# An antibody on the surface of a cytochrome b5 domain

Let's begin with the surface our binder covers: a patch of helices and loops, with hydrophobic side chains running through it and polar and charged ones alongside. It belongs to a cytochrome b5 heme-binding domain-containing protein from Rhabditida, and the binder is an antibody Fv.

Here is the target: MTNEKYFSIDEVNLHKYPDDIWLIKDGKVYNLTCYYKSHPGGDAMLKYAGKDISIVINNVVAHGFSREFIENKLSELYIGKIK

And here is the starting antibody: VH: QVQLQESGPGLVKPSETLSLTCTVSGGSISSSSYSWGWIRQPPGKGLEWIGSIYSSGNTLYNPSLKSRVTISVDTSKNQFSLKMNSMTAADTAVYYCARDYGGDEFDLFAFLGSYFDYWGQGTLVTVSS VL: QSALTQPPSVSGAPGQRVAISCTGSSANTGGLYLIHWYQQLPRTAPKLLIYGDSKRPSGVPDRFSGSQSGTSASLVITGLQPEDEADYFCQSFDTISLAQVFGTGTKVTVL

Predicted structure:
């Protein structure tokens, strides 16, 4: 990852459909589209599609896993930062 | 069709430990689409989620009960279990096991939209003084 | 304790429409995630009635419908029938309390 891609919040908000899902967490942008198609609870993801989920994720570190594990999972889906 | 059945004692003395088992039939407890939950209902009152477990053994507990609850799974027997320590009269309730649809434990969103699609018939547990 | 408040009871005559609200009680800005609804007939286990705010499982009549806006959700029963007399509970994951939370429950009485 030698070049950072930057997005506006408005640009991320356009990616809120089942075939095109982006999320924001802690100023970083993630593409969850492929994850959504295989995810049994896809409706839950869609509710936050195109939005910042930082508070939700930070409050829900009780998945039985460390914050580090959750951040590593997200890193696989990283596509850039918010401007 | 998936069926869940609670088993265990219906009477527990104050300060003792409740131990319940849920047996799953008609489906595998190891499915990646589900976690397995315990919910209780005091007579004439509402529902309280106790906790849920994934087939891996990872658990999520109601924070209000976490200090005295342990949920475990035995995939070889297609069963999961509840232990609740330090029982009091306030713990008298019907205890249900249920299947929780919402994905696996590695899914950031596994339980944000999860729901309980199949329930056991419930077992009344009375804490006698 | 419960973050989801429902009216204790609603009633209607056969054929009428009743609505049951389900409202987040704490940190309204924390919001409700997806709302699910359960029907509990007397002395039976709860049964899934509505999931994902508005979806019906196979076998649930279309006179039951659900919707959600912000921290509030609604279950509507149209064409009310005697067999609809039951307790109804909403449920959601509460991101503030970090728990699966059931609503306080609503008894529907058919007059």
């Amino acid at each position: 990852m030698t070049n950072e891609k930057y997005f506006s919040i408005d640009e991320v908000n356009l990616h809120k459909y089942p075939d095109d899902i982006w999320l924001i967490k802690d100023g970083k942008v993630y593409n969850l589209t492929c994850y959504y198609k295989s995810h049994p609870g896809g409706d839950a993801m869609l509710k936050y599609a195109g939005k910042d989920i930082s508070i939700v994720i930070n409050n829900v570190v009780a998945h039985g896993f460390s914050r580090e594990f959750i951040e590593n999972k997200l890193s696989e889906l990283y596509i850039g930062k918010i401007k | 069709q998936v069926q869940l059945q609670e088993s265990g004692p219906g009477l527990v003395k104050p300060s003792e430990t409740l131990s319940l088992t849920c047996t799953v039939s008609g489906g595998s407890i190891s499915s990646s689409s589900y976690s397995w939950g315990w919910i209780r209902q005091p007579p004439g009152k509402g529902l309280e989620w106790i906790g849920s477990i994934y087939s891996s053994g990872n658990t999520l507990y109601n924070p209000s009960l976490k200090s005295r609850v342990t949920i475990s799974v035995d995939t070889s027997k297609n069963q999961f279990s509840l232990k609740m320590n330090s029982m009091t009269a306030a713990d008298t309730a019907v205890y249900y096991c249920a299947r929780d649809y919402g994905g696996d434990e590695f899914d950031l969103f596994a339980f944000l939209g999860s729901y309980f699609d199949y329930w056991g018939q419930g077992t009344l547990v009375t804490v006698s003084s | 304790q419960s973050a989801l408040t429902q009216p204790p009871s609603v009633s209607g005559a056969p054929g009428q429409r009743v609505a049951i609200s389900c409202t987040g009680s704490s940190a309204n800005t924390g919001g409700l995630y997806l709302i699910h609804w359960y029907q509990q007939l007397p002395r039976t286990a709860p049964k899934l009635l509505i999931y994902g705010d508005s979806k019906r499982p196979s076998g649930v009549p279309d006179r039951f419908s659900g919707s959600q806006s912000g921290t509030s959700a609604s279950l509507v029963i149209t064409g009310l029938q005697p067999e609809d007399e039951a307790d109804y509970f909403c449920q959601s994951f509460d991101t503030i309390s970090l728990a699966q939370v059931f609503g306080t429950g609503t008894k529907v009485t058919v007059l």

Every structure is a model, and every effect on binding is predicted from such models, with nothing measured.

Antibody residues carry the label VH or VL, and all others are the target's. Numbering runs sequentially along each chain, without an antibody scheme. We compare each mutant with the parent, meaning the best design so far.

## Around the target's His39 and Tyr48

In our first mutant, VH Asp107→Leu with VL Tyr33→Gly, predicted binding is weaker than in the parent. VH Asp107 hydrogen-bonds to the target's His39 and lies against Tyr35, while VL Tyr33 rests on Tyr48. Leucine cannot make that hydrogen bond, and glycine has no side chain to offer. Either loss could matter, but the mutant yields no reliable model to inspect. We keep the starting design.

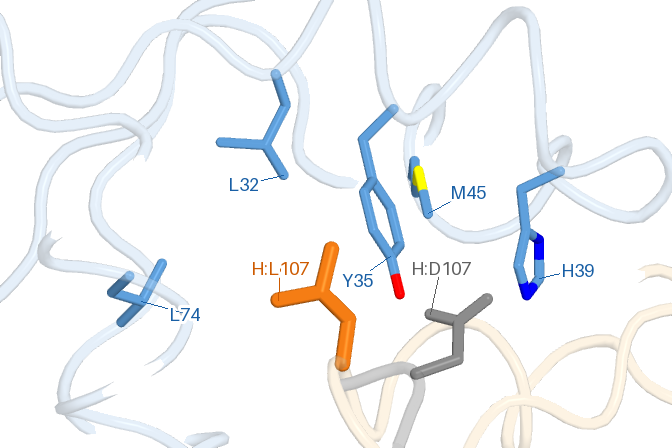
VH Asp107→Leu near target Tyr35 and His39, with the old side chain gray, the new one orange and target residues blue. Each close-up shows one of several predicted models, with close polar atoms joined by dashes; the text follows the consensus of the predictions, so the two can differ.

Modelling VH Asn58→Leu suggests essentially unchanged binding. This CDR-H2 asparagine has no consistent partner, whereas leucine reaches the target's Gly64 and Phe65. Elsewhere, VL Thr95 gains Val56, but VH Phe111 leaves His63 and VH Leu112 leaves Val60. The gains and losses may simply cancel, and the parent stays.

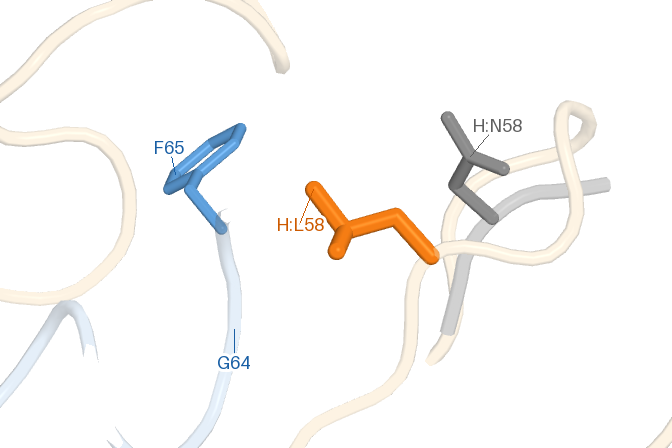
VH Asn58→Leu beside target Gly64 and Phe65.

For VH Phe109→Trp with VL Tyr33→His, the binding outlook is likely positive. VH Phe109, in CDR-H3, sits among the target's Leu23, Leu32, Met45 and Ile53. Tryptophan keeps those partners and adds Ala44 and Tyr48, so its larger ring plausibly fills this hydrophobic pocket better. In CDR-L1, the histidine only grazes Lys47, where the tyrosine lay against Tyr48.

The neighbours adjust too: VH Leu108 trades Ile70 for Val60, VL Leu32 meets Tyr48, and VL Thr95 gains a backbone hydrogen bond to Asn59. This mutant alone cannot divide the credit, and both replacements go forward.

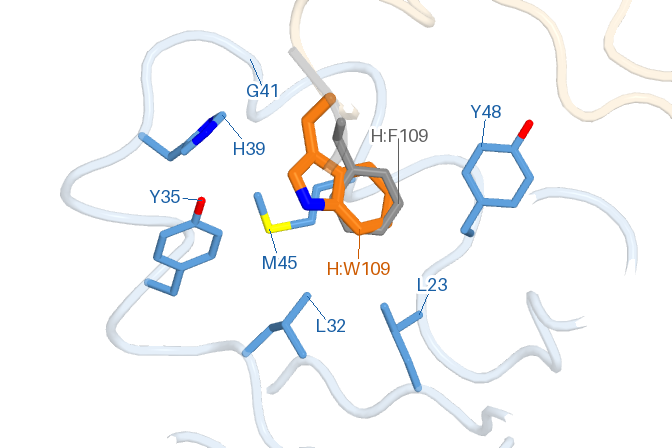
VH Phe109→Trp among target Leu23, Leu32, Met45 and Tyr48.

Now the binder receives VL Leu32→Val, with no net effect expected on binding. The CDR-L1 leucine touches the target's Tyr48 and Lys51, and the shorter valine touches Lys47 and Lys51. That looks like an even exchange of surface contacts, and we keep the leucine.

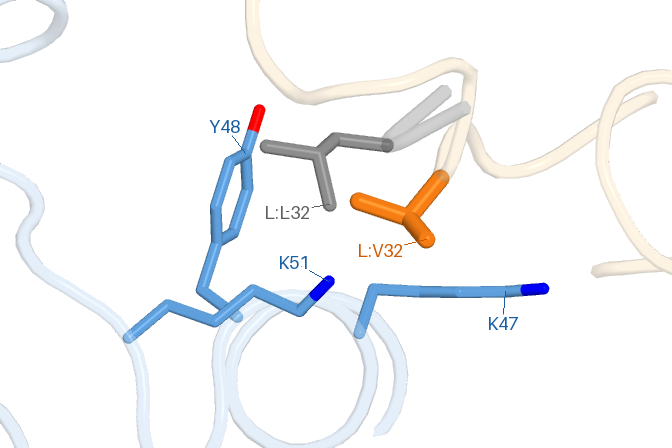
VL Leu32→Val near target Lys47, Tyr48 and Lys51.

## The target's stretch from Val56 to Phe65

In the VH Leu60→Phe mutant, the computed hold on the target is stronger than in the parent. Leucine at this CDR-H2 position only brushes His63. Phenylalanine lies along His63, Gly64 and Phe65, presumably because a broad, flat ring can cover a loop that leucine hardly reaches. VH Phe111 also regains His63, while VH Leu108 lets go of Ile57. This becomes our parent.

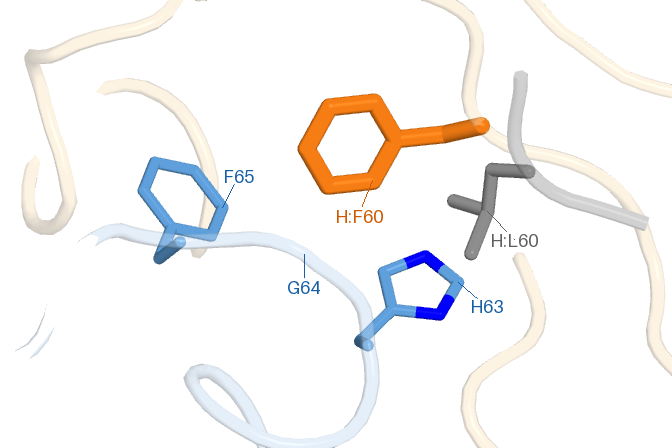
VH Leu60→Phe beside target His63, Gly64 and Phe65.

Evaluating VH Leu112→Pro with VL Leu34→Ile gives a prediction of much poorer binding. In the parent, VH Leu112 in CDR-H3 contacts the target's Tyr48 and Val56, and VL Leu34 in CDR-L1 covers Asp43, Ala44 and Lys47. The mutant cannot be placed with confidence. Proline may distort its loop, and isoleucine branches closer to the backbone than leucine, so either could spoil the fit. We adopt neither.

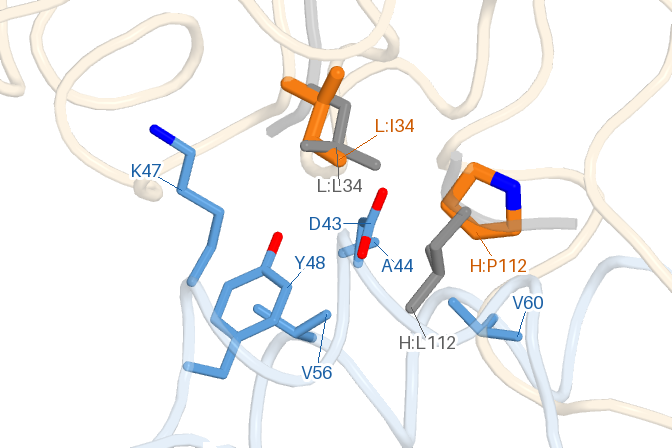
VH Leu112→Pro and VL Leu34→Ile with target Asp43, Ala44, Lys47, Tyr48 and Val56.

With VH Leu112→Val alone, the predicted outlook is strongly negative. Again we have no trustworthy structure, but here a single replacement is responsible. Valine is still hydrophobic, just one carbon smaller and differently branched. My inference is that spanning the target's Tyr48 and Val56 takes leucine's reach and shape. Leucine stays.

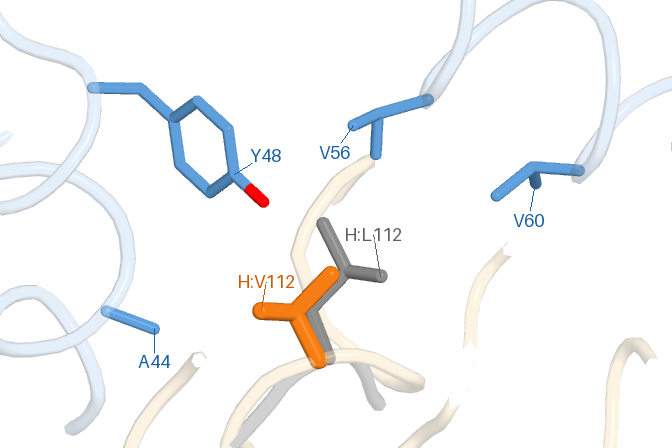
VH Leu112→Val near target Tyr48, Val56 and Val60.

Next comes VL Leu98→Ile, and what follows is a predicted gain in binding. In CDR-L3, leucine contacts the target's Asn59 and His63; isoleucine keeps both and adds Val60. VL Thr95 also picks up Val56, though VH Phe111 loses His63. These side chains are isomers, so the benefit probably comes from how the branching fits the target's helix. We carry isoleucine forward.

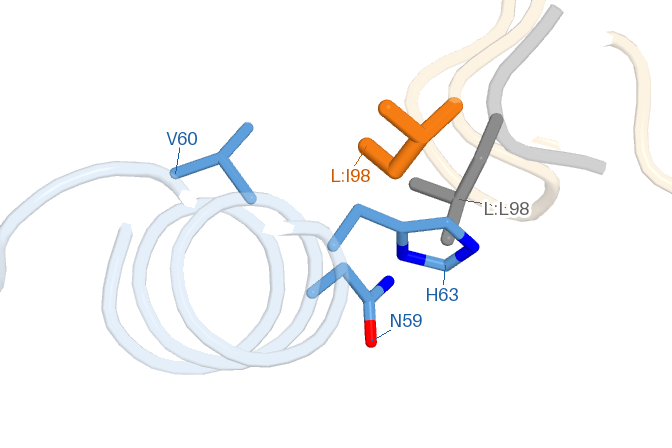
VL Leu98→Ile beside target Asn59, Val60 and His63.

In the mutant combining VH Glu105→Leu and VL Ile98→Tyr, modelled binding is far weaker than in the parent. The CDR-H3 glutamate only skims the target's Phe65, and its replacement settles on Tyr35. The new tyrosine keeps isoleucine's partners and even hydrogen-bonds to Asn59. But VH Asp107 loses its hydrogen bond to His39, and VH Phe60 slips off His63. Local gains may come at the expense of the wider fit, and we drop the pair.

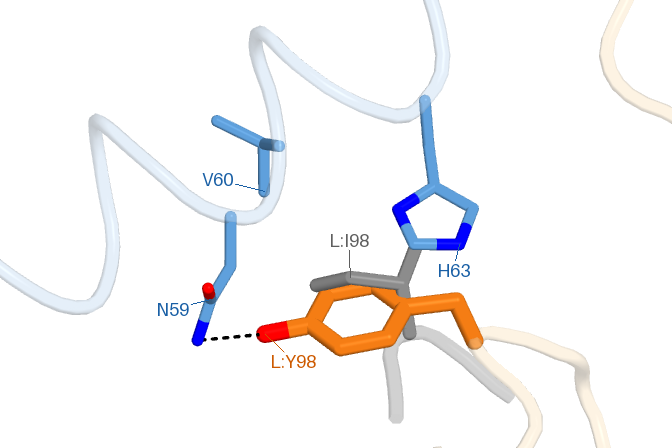
VL Ile98→Tyr with target Asn59, Val60 and His63.

The calculation for VH Phe60→Leu with VH Phe106→Arg suggests poorer binding. Back as leucine, VH position 60 loses its contact with the target's His63, Gly64 and Phe65. In CDR-H3, arginine still lies against Phe69, but puts a charge where an aromatic ring was. The result agrees with the earlier gain from VH Phe60, though arginine may share the blame. Both phenylalanines stay.

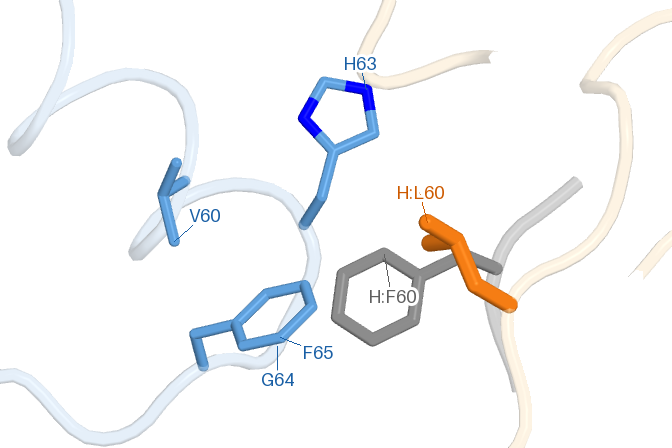
VH Phe60→Leu near target His63, Gly64 and Phe65.

## The light chain near the target's Asp43 and Lys47

For VL Lys55→Asn with VL Ile98→Tyr, the binding forecast is sharply negative. In CDR-L2, lysine's salt bridge to the target's Asp43 becomes a hydrogen bond, giving up the charge pairing. Tyrosine still touches Asn59, Val60 and His63. Both mutants carrying that tyrosine fare badly, which makes its bulk suspect, but neither tests it alone. The parent is unchanged.

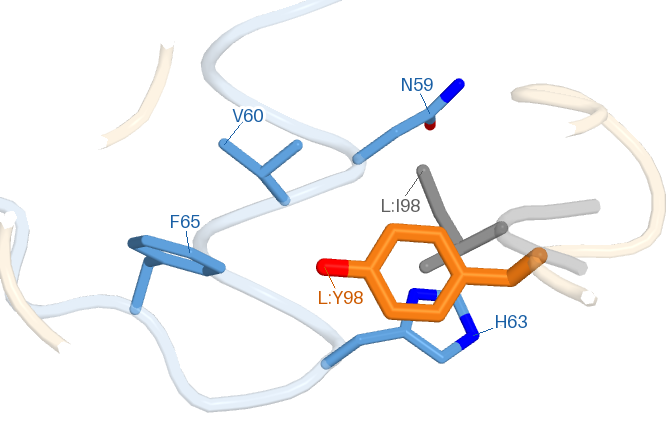
VL Ile98→Tyr near target Asn59, Val60, His63 and Phe65.

The binder now takes VH Asn58→Tyr and VL Leu34→Glu, and the expected consequence is a severe loss of binding. Tyrosine hydrogen-bonds to the backbone of the target's Gly64, which asparagine scarcely reaches. Glutamate gives up leucine's contacts with Ala44 and Lys47 and puts a negative charge beside Asp43. VH Trp109 loses Ala44 as well. Repulsion is the likeliest explanation, though it isn't isolated, and we keep neither replacement.

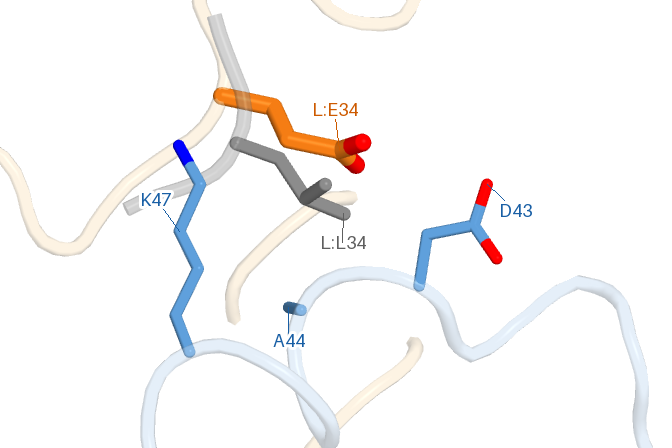
VL Leu34→Glu beside target Asp43, Ala44 and Lys47.

In the VL Ser54→Thr mutant, predicted binding is about as strong as in the parent. Although its CDR-L2 neighbours both form salt bridges, this position makes no lasting contact with the target as either residue. An extra methyl group apparently has little to act on, and serine stays.

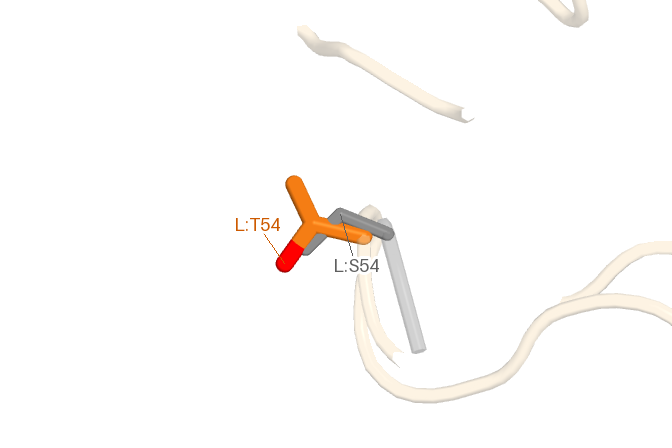
VL Ser54→Thr, with no target residue close enough to draw.

Modelling VL His33→Arg with VL Asp53→Ser points to much poorer binding. In the current parent, VL His33 rests on the target's Tyr48 and hydrogen-bonds to it, while VL Asp53 forms a salt bridge with Lys47. No dependable arrangement emerges for the mutant. Removing an acid and adding a base near that lysine could well be unfavourable, and we leave both behind.

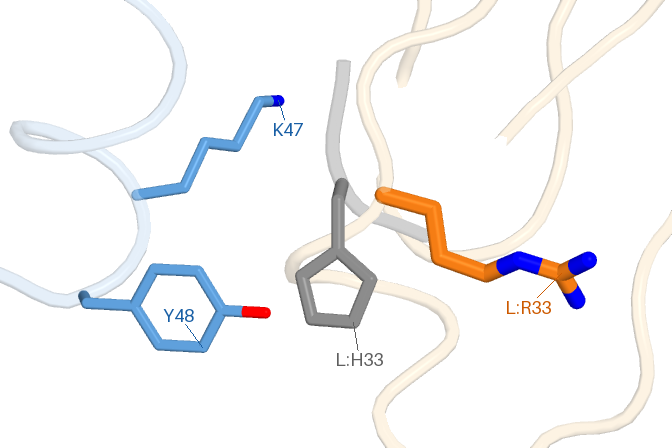
VL His33→Arg near target Lys47 and Tyr48.

## CDR-H3 and the loops around it

For VH Phe106→Asp with VL Thr95→Ser, the computed outlook is very poor. Aspartate still touches the target's Phe69, but a small, charged group seems a bad substitute for an aromatic partner. In CDR-L3, serine keeps the backbone hydrogen bond to Asn59 but, lacking threonine's methyl, loses Val56. VH Trp109 also loses Ala44. Both replacements remove nonpolar surface, so both may contribute, and neither is kept.

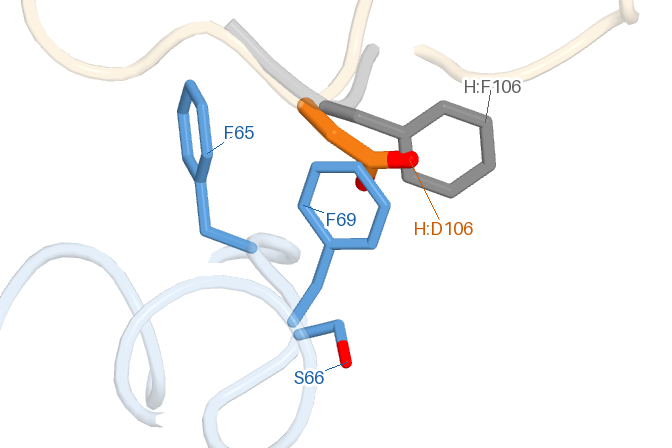
VH Phe106→Asp with target Phe65, Ser66 and Phe69.

Change the binder by VH Leu112→Val and VL Ile96→Leu, and the prediction is a large impairment of binding. VH Leu112 spans the target's Tyr48 and Val56, whereas VL Ile96 makes only glancing contact with Asn59. The mutant's placement is too uncertain to read, but valine alone was very costly in an earlier parent and could explain this result. The parent stands.

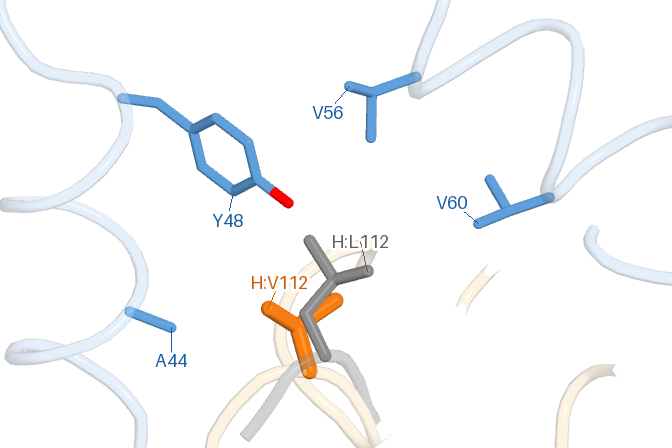
VH Leu112→Val among target Ala44, Tyr48, Val56 and Val60.

In the VH Trp109→Phe mutant, the predicted grip is far weaker than in the parent. Phenylalanine retains the target's Leu23, Leu32 and Met45 but loses Ala44, Tyr48 and Ile53, and VH Phe60 comes away from His63. This reversal isolates the tryptophan, which first arrived in a pair, and supports the idea that the pocket prefers the larger ring. We keep tryptophan.

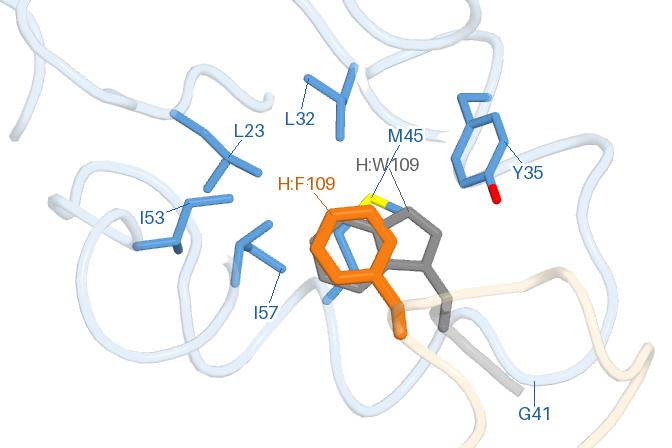
VH Trp109→Phe among target Leu23, Leu32, Met45 and Ile53.

The calculation for VH Asn58→Leu with VL Leu32→Thr suggests better binding. The new VH leucine rests on the target's Gly64, which asparagine only brushes. VL Leu32 has no regular partner in this parent, and threonine lightly touches Lys47 and Tyr48. These modest contacts don't clearly explain the gain. VH Leu58 was neutral in the starting design, so the benefit could come from threonine, the combination or the changed surroundings. Both go forward.

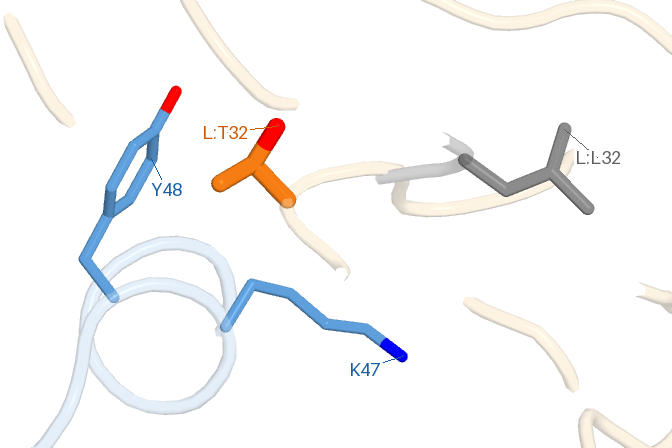
VL Leu32→Thr near target Lys47 and Tyr48, with the old binder laid onto the new pose.

## The whole interface

That mutant is our best design overall, predicted to bind far better than the start. It carries VH Asn58→Leu, VH Leu60→Phe and VH Phe109→Trp, together with VL Leu32→Thr, VL Tyr33→His and VL Leu98→Ile.

Here is its sequence: VH: QVQLQESGPGLVKPSETLSLTCTVSGGSISSSSYSWGWIRQPPGKGLEWIGSIYSSGLTFYNPSLKSRVTISVDTSKNQFSLKMNSMTAADTAVYYCARDYGGDEFDLWAFLGSYFDYWGQGTLVTVSS VL: QSALTQPPSVSGAPGQRVAISCTGSSANTGGTHLIHWYQQLPRTAPKLLIYGDSKRPSGVPDRFSGSQSGTSASLVITGLQPEDEADYFCQSFDTISIAQVFGTGTKVTVL

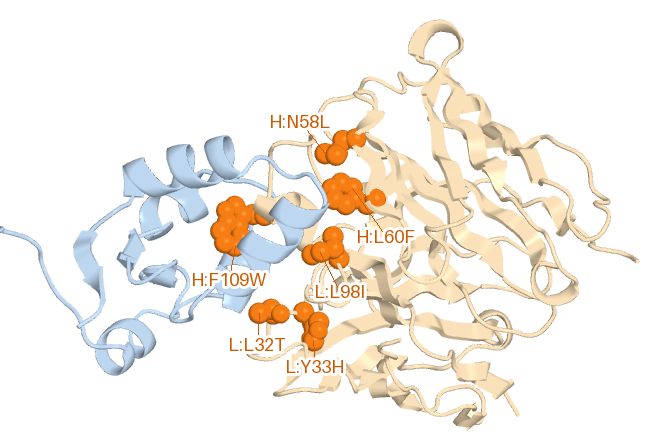
The final complex, with the target pale blue, the binder pale orange and side chains that differ from the start as orange spheres.

So what does this target want? The predictions favor closely fitted hydrophobic side chains: tryptophan at VH 109 in the pocket, leucine at VH 112 across Tyr48 and Val56, phenylalanine at VH 60 against His63 and Phe65, and isoleucine at VL 98 against Val60. Each has the support of a single replacement.

Less directly, from paired replacements, they favor an aromatic ring at VH 106, a hydrogen-bonding aspartate at VH 107, leucine at VL 34 and threonine at VL 95, along with the combination of VH Leu58 and VL Thr32. They also favor keeping complementary charges, with VL Asp53 facing the target's Lys47 and VL Lys55 facing its Asp43.

They argue against shrinking VH Trp109 or VH Leu112 and, more tentatively, against an acid beside Asp43 or a tyrosine at VL 98. A new contact is no guarantee of better predicted binding here, so always check what the rest of the interface gives up for it.